Design review of an antibody Fv against a bacterial S24/S26 peptidase domain

The target was a bacterial protein containing a peptidase S24/S26A/S26B/S26C domain, and the sequence used may represent only one domain of it.

Target sequence: MSKKVEISYFTGQVSCGFPSPADDYLEKKLSLDEHLVRRPTSTFFVKAEGESMMPVIRSGDLLVIDRAQTVKNGDIILAIIDGEFTVKRFLRSGGAIHLLPENHVYPPIEIKEEDRFELWGVVMHIIHSPHL

The binder was an antibody Fv with a heavy chain (HC) and a light chain (LC).

Starting design: VH: QVQLVESGGGLVQPGGSLRLSCAASGLTFSDYGFNWVRQAPGKGLEWVSVIDDDGDTNYADSVKGRFTISRHNSKNTLYLEMNSLRPEDTAVYYCARGTEDGSEGMDVWGQGTTVTVSS VL: DIQLTQSPSSLSASVGDRVTITCQASQDIWFLLNWYQQKPGKAPKLLIYDAKKLHTGVPSRFSASGSGTDFTFTISSLQPEDIATYYCQHIDFGNRISITFGGGTKVEIK

The two are predicted to dock like this:
Amino acid sequence: MSKKVEISYFTGQVSCGFPSPADDYLEKKLSLDEHLVRRPTSTFFVKAEGESMMPVIRSGDLLVIDRAQTVKNGDIILAIIDGEFTVKRFLRSGGAIHLLPENHVYPPIEIKEEDRFELWGVVMHIIHSPHL
Amino acid sequence: QVQLVESGGGLVQPGGSLRLSCAASGLTFSDYGFNWVRQAPGKGLEWVSVIDDDGDTNYADSVKGRFTISRHNSKNTLYLEMNSLRPEDTAVYYCARGTEDGSEGMDVWGQGTTVTVSS
Amino acid sequence: DIQLTQSPSSLSASVGDRVTITCQASQDIWFLLNWYQQKPGKAPKLLIYDAKKLHTGVPSRFSASGSGTDFTFTISSLQPEDIATYYCQHIDFGNRISITFGGGTKVEIK
Repeated sequence: MSKKVEISYFTGQVSCGFPSPADDYLEKKLSLDEHLVRRPTSTFFVKAEGESMMPVIRSGDLLVIDRAQTVKNGDIILAIIDGEFTVKRFLRSGGAIHLLPENHVYPPIEIKEEDRFELWGVVMHIIHSPHL
Repeated sequence: QVQLVESGGGLVQPGGSLRLSCAASGLTFSDYGFNWVRQAPGKGLEWVSVIDDDGDTNYADSVKGRFTISRHNSKNTLYLEMNSLRPEDTAVYYCARGTEDGSEGMDVWGQGTTVTVSS
Repeated sequence: DIQLTQSPSSLSASVGDRVTITCQASQDIWFLLNWYQQKPGKAPKLLIYDAKKLHTGVPSRFSASGSGTDFTFTISSLQPEDIATYYCQHIDFGNRISITFGGGTKVEIK
């Protein structure tokens, strides 16, 4: 088993809009495995491709997906539709499954026949790496 | 028959607190999300807060930090704890059930309970 | 934040008239718009969900259409019992569920 890696975590929120006082933060420790992975046996990673989930998911983002998570309306999911993988927001409404892109240039996908749809998991975290 | 009954409204001074209850019957309470929606006298509907079946919550900006929505699944009861009340909070407060999926609108409503915030 | 603008704010019509109410969203919301009826002194009642789908038990004289930003609600033949205020409502399923109501349209009989 890999040794647990604990990394400094400074509590408090850092403003992205207006400056915040630096002395509001207390140093603690955080393990990324414990933070990102609730159920290791059902969790896996997928790299995102495409623009349909912009701006929430960018092409190249690493997705943390849990197969055991019960899907709810509004969750982002990995699914197979007619034999092809896709990542979309999930909505069940009016007897049909709707897969909604975040990028409104792309149309929603309506699935009335549930055998066309195979859920592979719920996206729990999105890891965007601005430095590649 | 699915029924929602609100209670706990009344007259309260500005800065005061109240807790509203919504008793639900004729449904499997834990399967649904619930909302509070208010209506000031002579005004339109204003969404206040939501709690989904997993207990995740959200609030309108006008009440965030002052109001707390909660649920007690074994009692089939939805709550709204209101603190730091303002005259603007004067309204009829409705509880309303979302569909099981949370997507098809609010299909069951209570008859409302009146909150009056006045000196 | 999404805003919904209803037009008109009020109207009067005769029994049997066709009544049309509009709702405009500040951004594209696809089909995620519902319509409610609130009769005087009563709680609201869901009429239409997902832009055009009639809720169970709602009379067929009620209909709605639209997608994107422009939505229309229609009563094909106004009845005396349709005196009410009508609201459009949007559910945003982003990171957290949020809900917006339109300002309402009061419908009266001449």

Numbering runs sequentially along each chain and follows no antibody scheme. Binder residues carry HC or LC, and all others belong to the target. The site comprised strand residues G74, R89, L91, R92, S93, H98 and L100, and loop residues V56, K72, N73, G94, G95, P101, E102, H104, Y106 and P108. Every structure and outcome here came from computation, not from an assay.

In the starting model, aspartates in HC CDR2 paired with K72, while HC CDR3 hydrogen-bonded to N73, R92 and G94. LC aromatics covered the surface around L91, L100 and P108. Each mutant was built on the best design so far, called the baseline, and compared with it.

Computationally, HC D53N/S103D with LC F31L bound far less favorably than the baseline. HC D53 had only grazed K72, HC S103 had hydrogen-bonded to the R92 backbone, and LC F31 had rested against L91, H98 and L100. The mutant had no reliable docking, so its contacts were unknown. A lost hydroxyl or a lost ring could have been responsible, and the mutations were dropped.

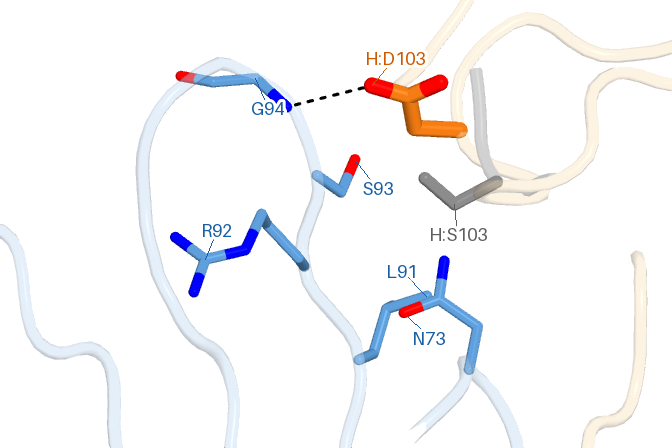
HC S103D near target N73, L91, R92, S93 and G94, with the old side chain gray, the new one orange and target residues blue. Dashes in these pictures mark polar contacts in a single prediction; only those that persist from model to model count as bonds in the text.

LC W30R probably made no difference to predicted binding, and the baseline stood. The CDR1 tryptophan had lain across L100, P101, H104 and P108. Arginine still leaned on L100, H104 and P108, and it hydrogen-bonded to H104 and the P101 backbone. Its long aliphatic stem and polar tip apparently compensated for the ring.

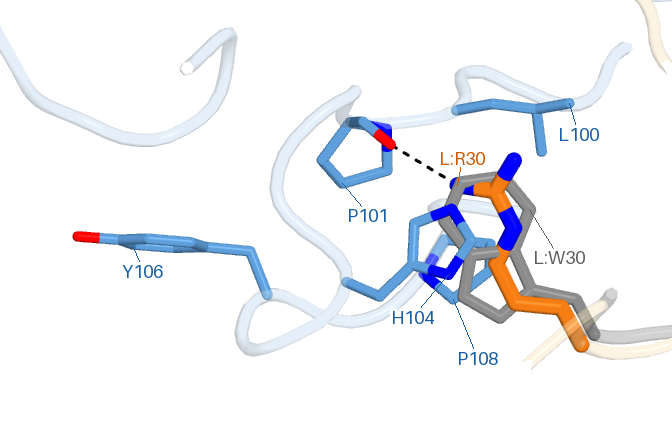
LC W30R beside target L100, P101, H104, Y106 and P108.

The predicted consequence of HC D52N with LC D50Y/N95G was greatly weakened binding, so the set was discarded. HC D52 had formed a salt bridge with K72, LC D50 in CDR2 had hydrogen-bonded to S93, and LC N95 had just reached R89. The model could not place the mutant with confidence. Lost charge, added bulk beside S93 and a looser LC CDR3 were all possible causes.

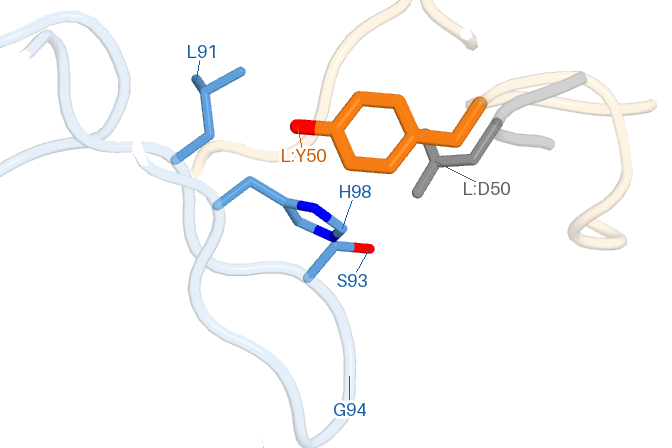
LC D50Y near target L91, S93, G94 and H98.

In the model, the Fv carrying HC D54P bound comparably to the baseline, which was retained. The aspartate had lain against K72 and formed a salt bridge with it, whereas proline made only glancing contact. That bridge seemed dispensable, perhaps because neighboring aspartates remained available to the lysine.

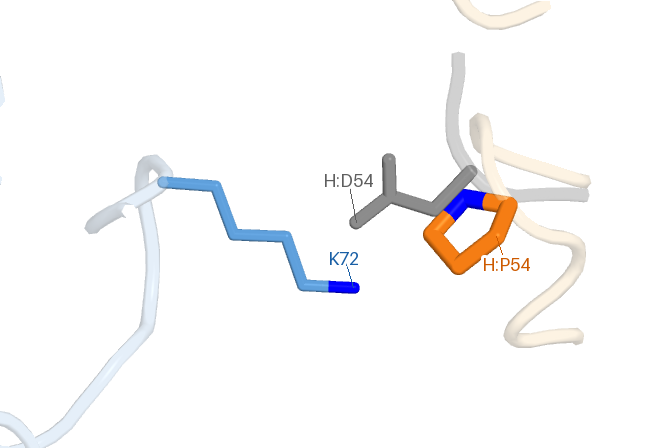
HC D54P next to target K72.

HC G102P with LC Y49E was predicted to impair binding severely and was not kept. HC G102 had brushed N73, and the framework residue LC Y49 had sat against G94. No dependable complex emerged. Proline may have forced HC CDR3 out of shape, or glutamate may have been a poor substitute for a flat ring against the target's glycine.

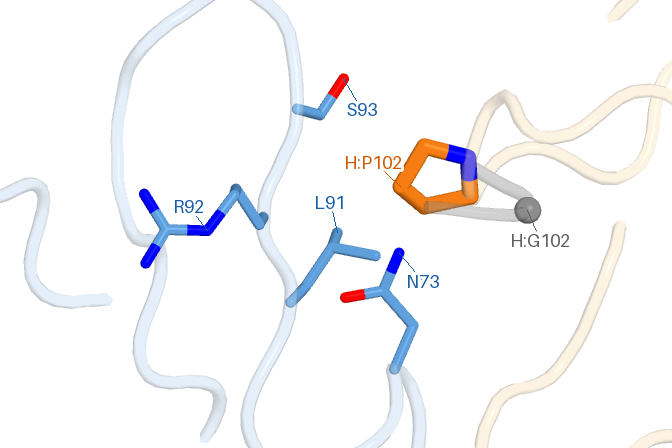
HC G102P near target N73, L91, R92 and S93.

For LC G94E, the computed consequence was strengthened binding, and this mutant became the baseline. The CDR3 glycine had only skimmed G74 and R89. Glutamate settled against R89 and made a backbone hydrogen bond to it. Closer contact with this basic residue plausibly outweighed the cost of placing an acid near the like-charged E102.

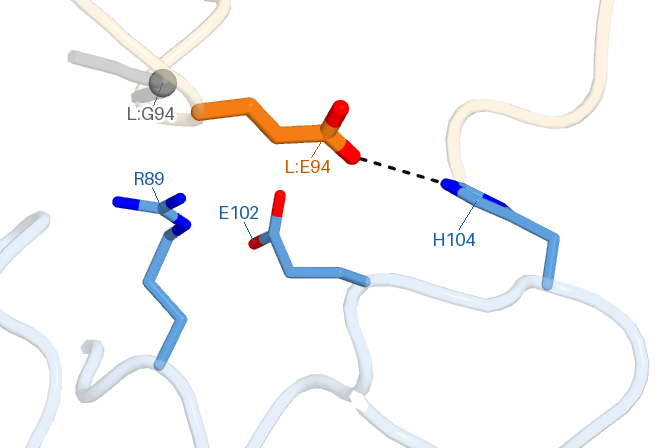
LC G94E with target R89, E102 and H104.

Computationally, HC D52Q/S103Q with LC D50T bound much less favorably than the baseline and was set aside. The original residues had supplied a salt bridge to K72 and hydrogen bonds to the R92 backbone and S93, respectively. The mutant's position on the target was uncertain. All the replacements were polar, so length, shape or charge may have mattered more than the ability to hydrogen-bond.

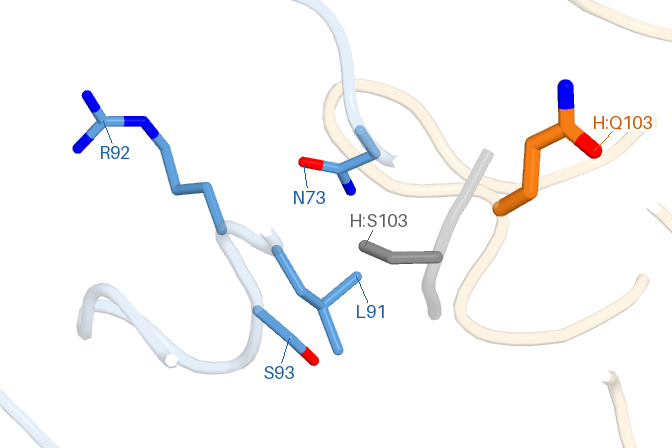
HC S103Q near target N73, L91, R92 and S93.

LC F31L was expected to impair binding sharply, leaving the baseline unchanged. In that baseline, the CDR1 phenylalanine lay against L91 and H98, but with leucine no credible binding mode was found. Hydrophobicity alone seemed insufficient, and the patch probably needed the reach and flat face of a ring. This mutation could also have accounted for the first mutant's result by itself.

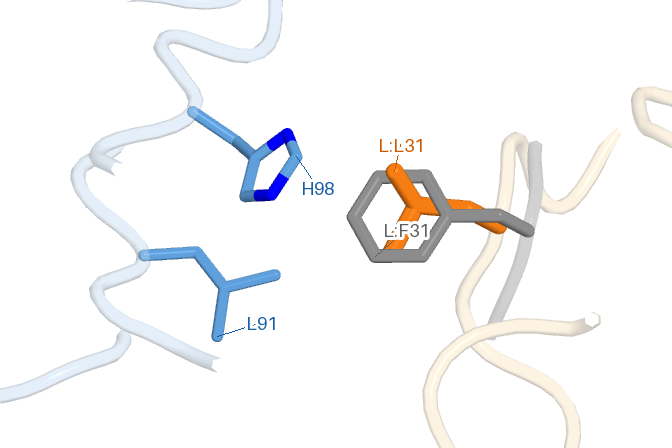
LC F31L beside target L91 and H98.

HC D101E/S103G with LC W30F strengthened predicted binding and became the baseline. HC D101 had lain against N73 with a backbone hydrogen bond, whereas the glutamate only grazed S93 and G94. Glycine at HC 103 gave up the serine's bond to R92, and HC E104 lost its bond to G94. In exchange, HC E100 rested on R92, and both it and HC G102 made backbone hydrogen bonds to S93. LC F30 kept the tryptophan's contacts with P101, H104 and P108, though not L100. A better seating of HC CDR3 along the strand may explain the gain, but no single mutation could be credited.

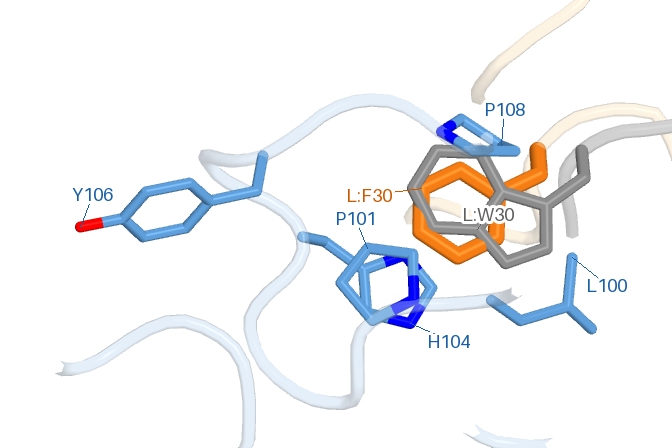
LC W30F beside target L100, P101, H104, Y106 and P108.

The Fv carrying HC E100D with LC F93E/S98T was computed to bind far less favorably than the baseline and was dropped. HC E100 had engaged R92 and S93, while LC S98 had no lasting contact. LC F93, in CDR3, had nestled against N73, G74 and L91, with a backbone hydrogen bond to R89. The mutant could not be docked reliably. Putting a charge against L91 was a plausible cause, as was shortening the side chain that lay on R92.

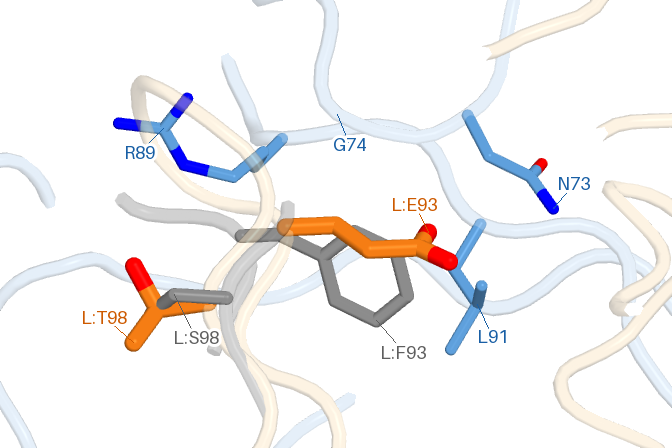
LC F93E/S98T, overlaid on the earlier design's pose, with target N73, G74, R89 and L91.

LC L32P/D50N probably impaired binding heavily, according to the model, and was not carried forward. LC L32 had lightly touched L91 and L100, and LC D50 had hydrogen-bonded to S93. The mutant's placement was unresolved. Proline may have distorted the backbone next to LC F31, or the amide may have been a poorer partner for S93.

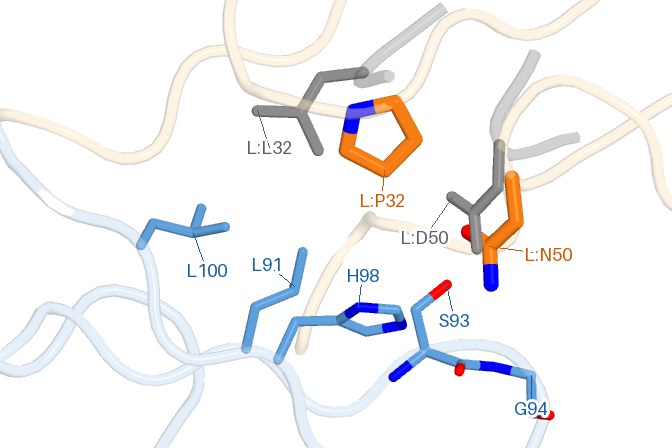
LC L32P/D50N, overlaid on the earlier design's pose, with target L91, S93, G94, H98 and L100.

The modelled consequence of HC D52G/D56N with LC F93L was preserved binding, and the baseline stood. Both mutated HC positions lost their salt bridges to K72, as did HC D54, but HC D53 formed one instead. LC L93 kept the contacts with G74 and L91 and the backbone bond to R89, losing N73, while LC L32 came to rest on L100. The acids around K72 therefore looked interchangeable, and the loss of HC D52 became a less likely explanation for the earlier setbacks.

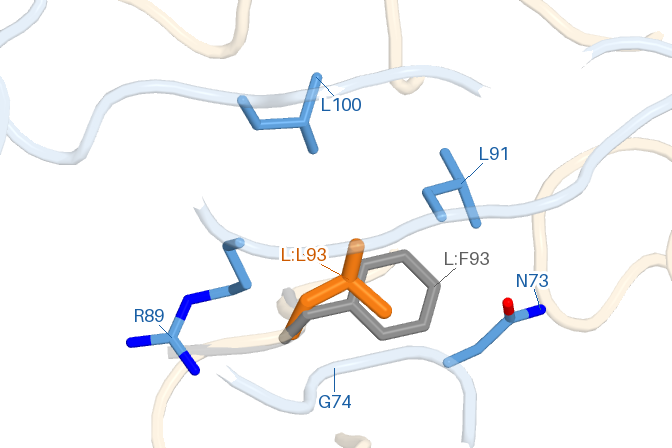
LC F93L with target N73, G74, R89, L91 and L100.

Computationally, HC E104D with LC N95P bound more favorably than the baseline and replaced it. Neither position held a persistent target contact before or after. Nearby, however, LC F93 gained contact with R89, and LC E94 formed a salt bridge with R89 and leaned on V56. Proline may have stiffened LC CDR3 in a useful shape, although its effect was not separated from that of HC E104D.

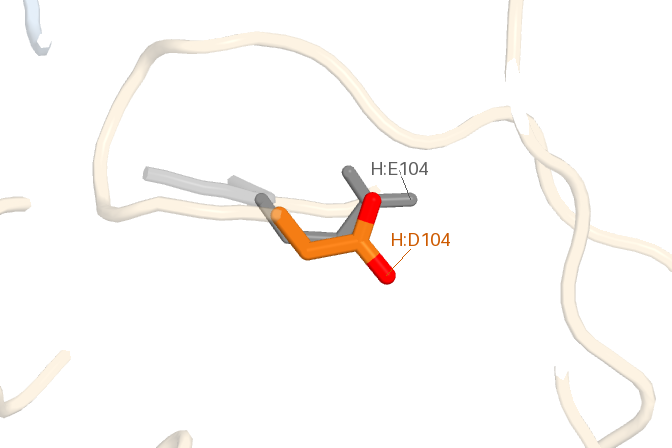
HC E104D, with no target residue close enough to be drawn.

HC G103L with LC D50Q was predicted to impair binding greatly and was discarded. The glycine had skimmed N73, L91 and S93, whereas leucine pressed against N73. LC Q50 kept the hydrogen bond to S93. HC E100 and HC G102 lost their hold on R92 and S93, and new bonds from HC D53 to K72, HC E101 to N73 and HC D104 to S93 apparently did not compensate. Leucine may have pushed HC CDR3 off the strand, though the glutamine could also have contributed.

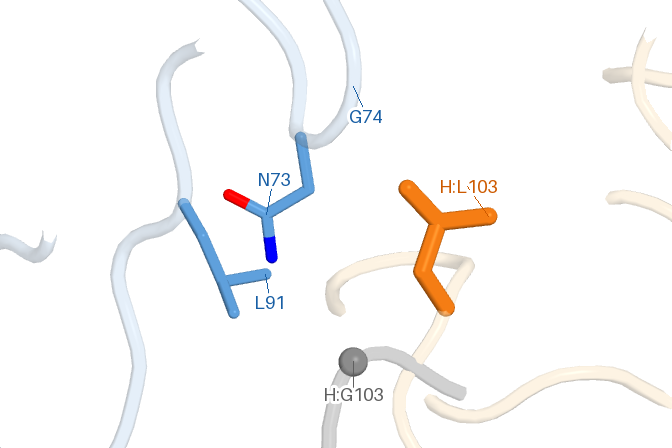
HC G103L near target N73, G74 and L91.

The best design overall carried HC D101E/S103G/E104D and LC W30F/G94E/N95P. It was predicted to bind far better than the start, with a confidently modelled interface.

Final design: VH: QVQLVESGGGLVQPGGSLRLSCAASGLTFSDYGFNWVRQAPGKGLEWVSVIDDDGDTNYADSVKGRFTISRHNSKNTLYLEMNSLRPEDTAVYYCARGTEEGGDGMDVWGQGTTVTVSS VL: DIQLTQSPSSLSASVGDRVTITCQASQDIFFLLNWYQQKPGKAPKLLIYDAKKLHTGVPSRFSASGSGTDFTFTISSLQPEDIATYYCQHIDFEPRISITFGGGTKVEIK

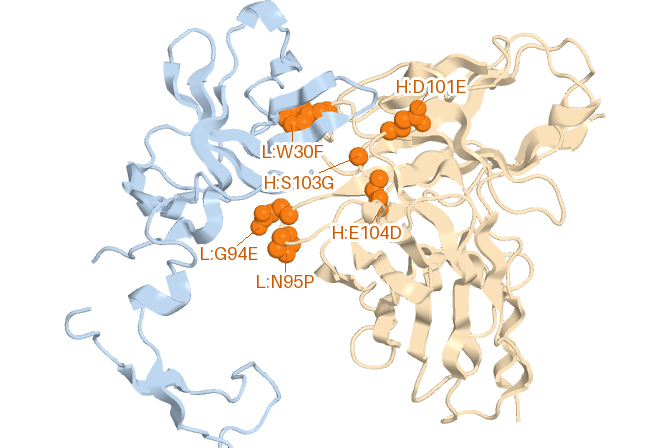
The final complex, with the target pale blue, the binder pale orange and side chains that differ from the start shown as orange spheres.

The predictions favored an aromatic ring at LC 31 against L91, H98 and L100, where leucine alone was enough to lose the modelled complex. LC 30, over P101, H104 and P108, accepted tryptophan, arginine or phenylalanine. LC 93 appeared to suit a hydrophobic side chain against G74 and L91. R89 was best served by glutamate at LC 94, with proline beside it in the best design. K72 seemed content with an acidic partner from any of several HC CDR2 positions.

Along R92 and S93, the favored arrangement had glutamate at HC 100 and glycines at HC 102 and HC 103, with backbone hydrogen bonds to S93. Every mutant that replaced LC D50 or put a residue larger than serine at HC 103 fared far worse, as did those with proline at HC 102 or LC 32 or glutamate at LC 49 or LC 93. Those mutations were only tested in combination, so the predictions advise caution with them without establishing the harm of each.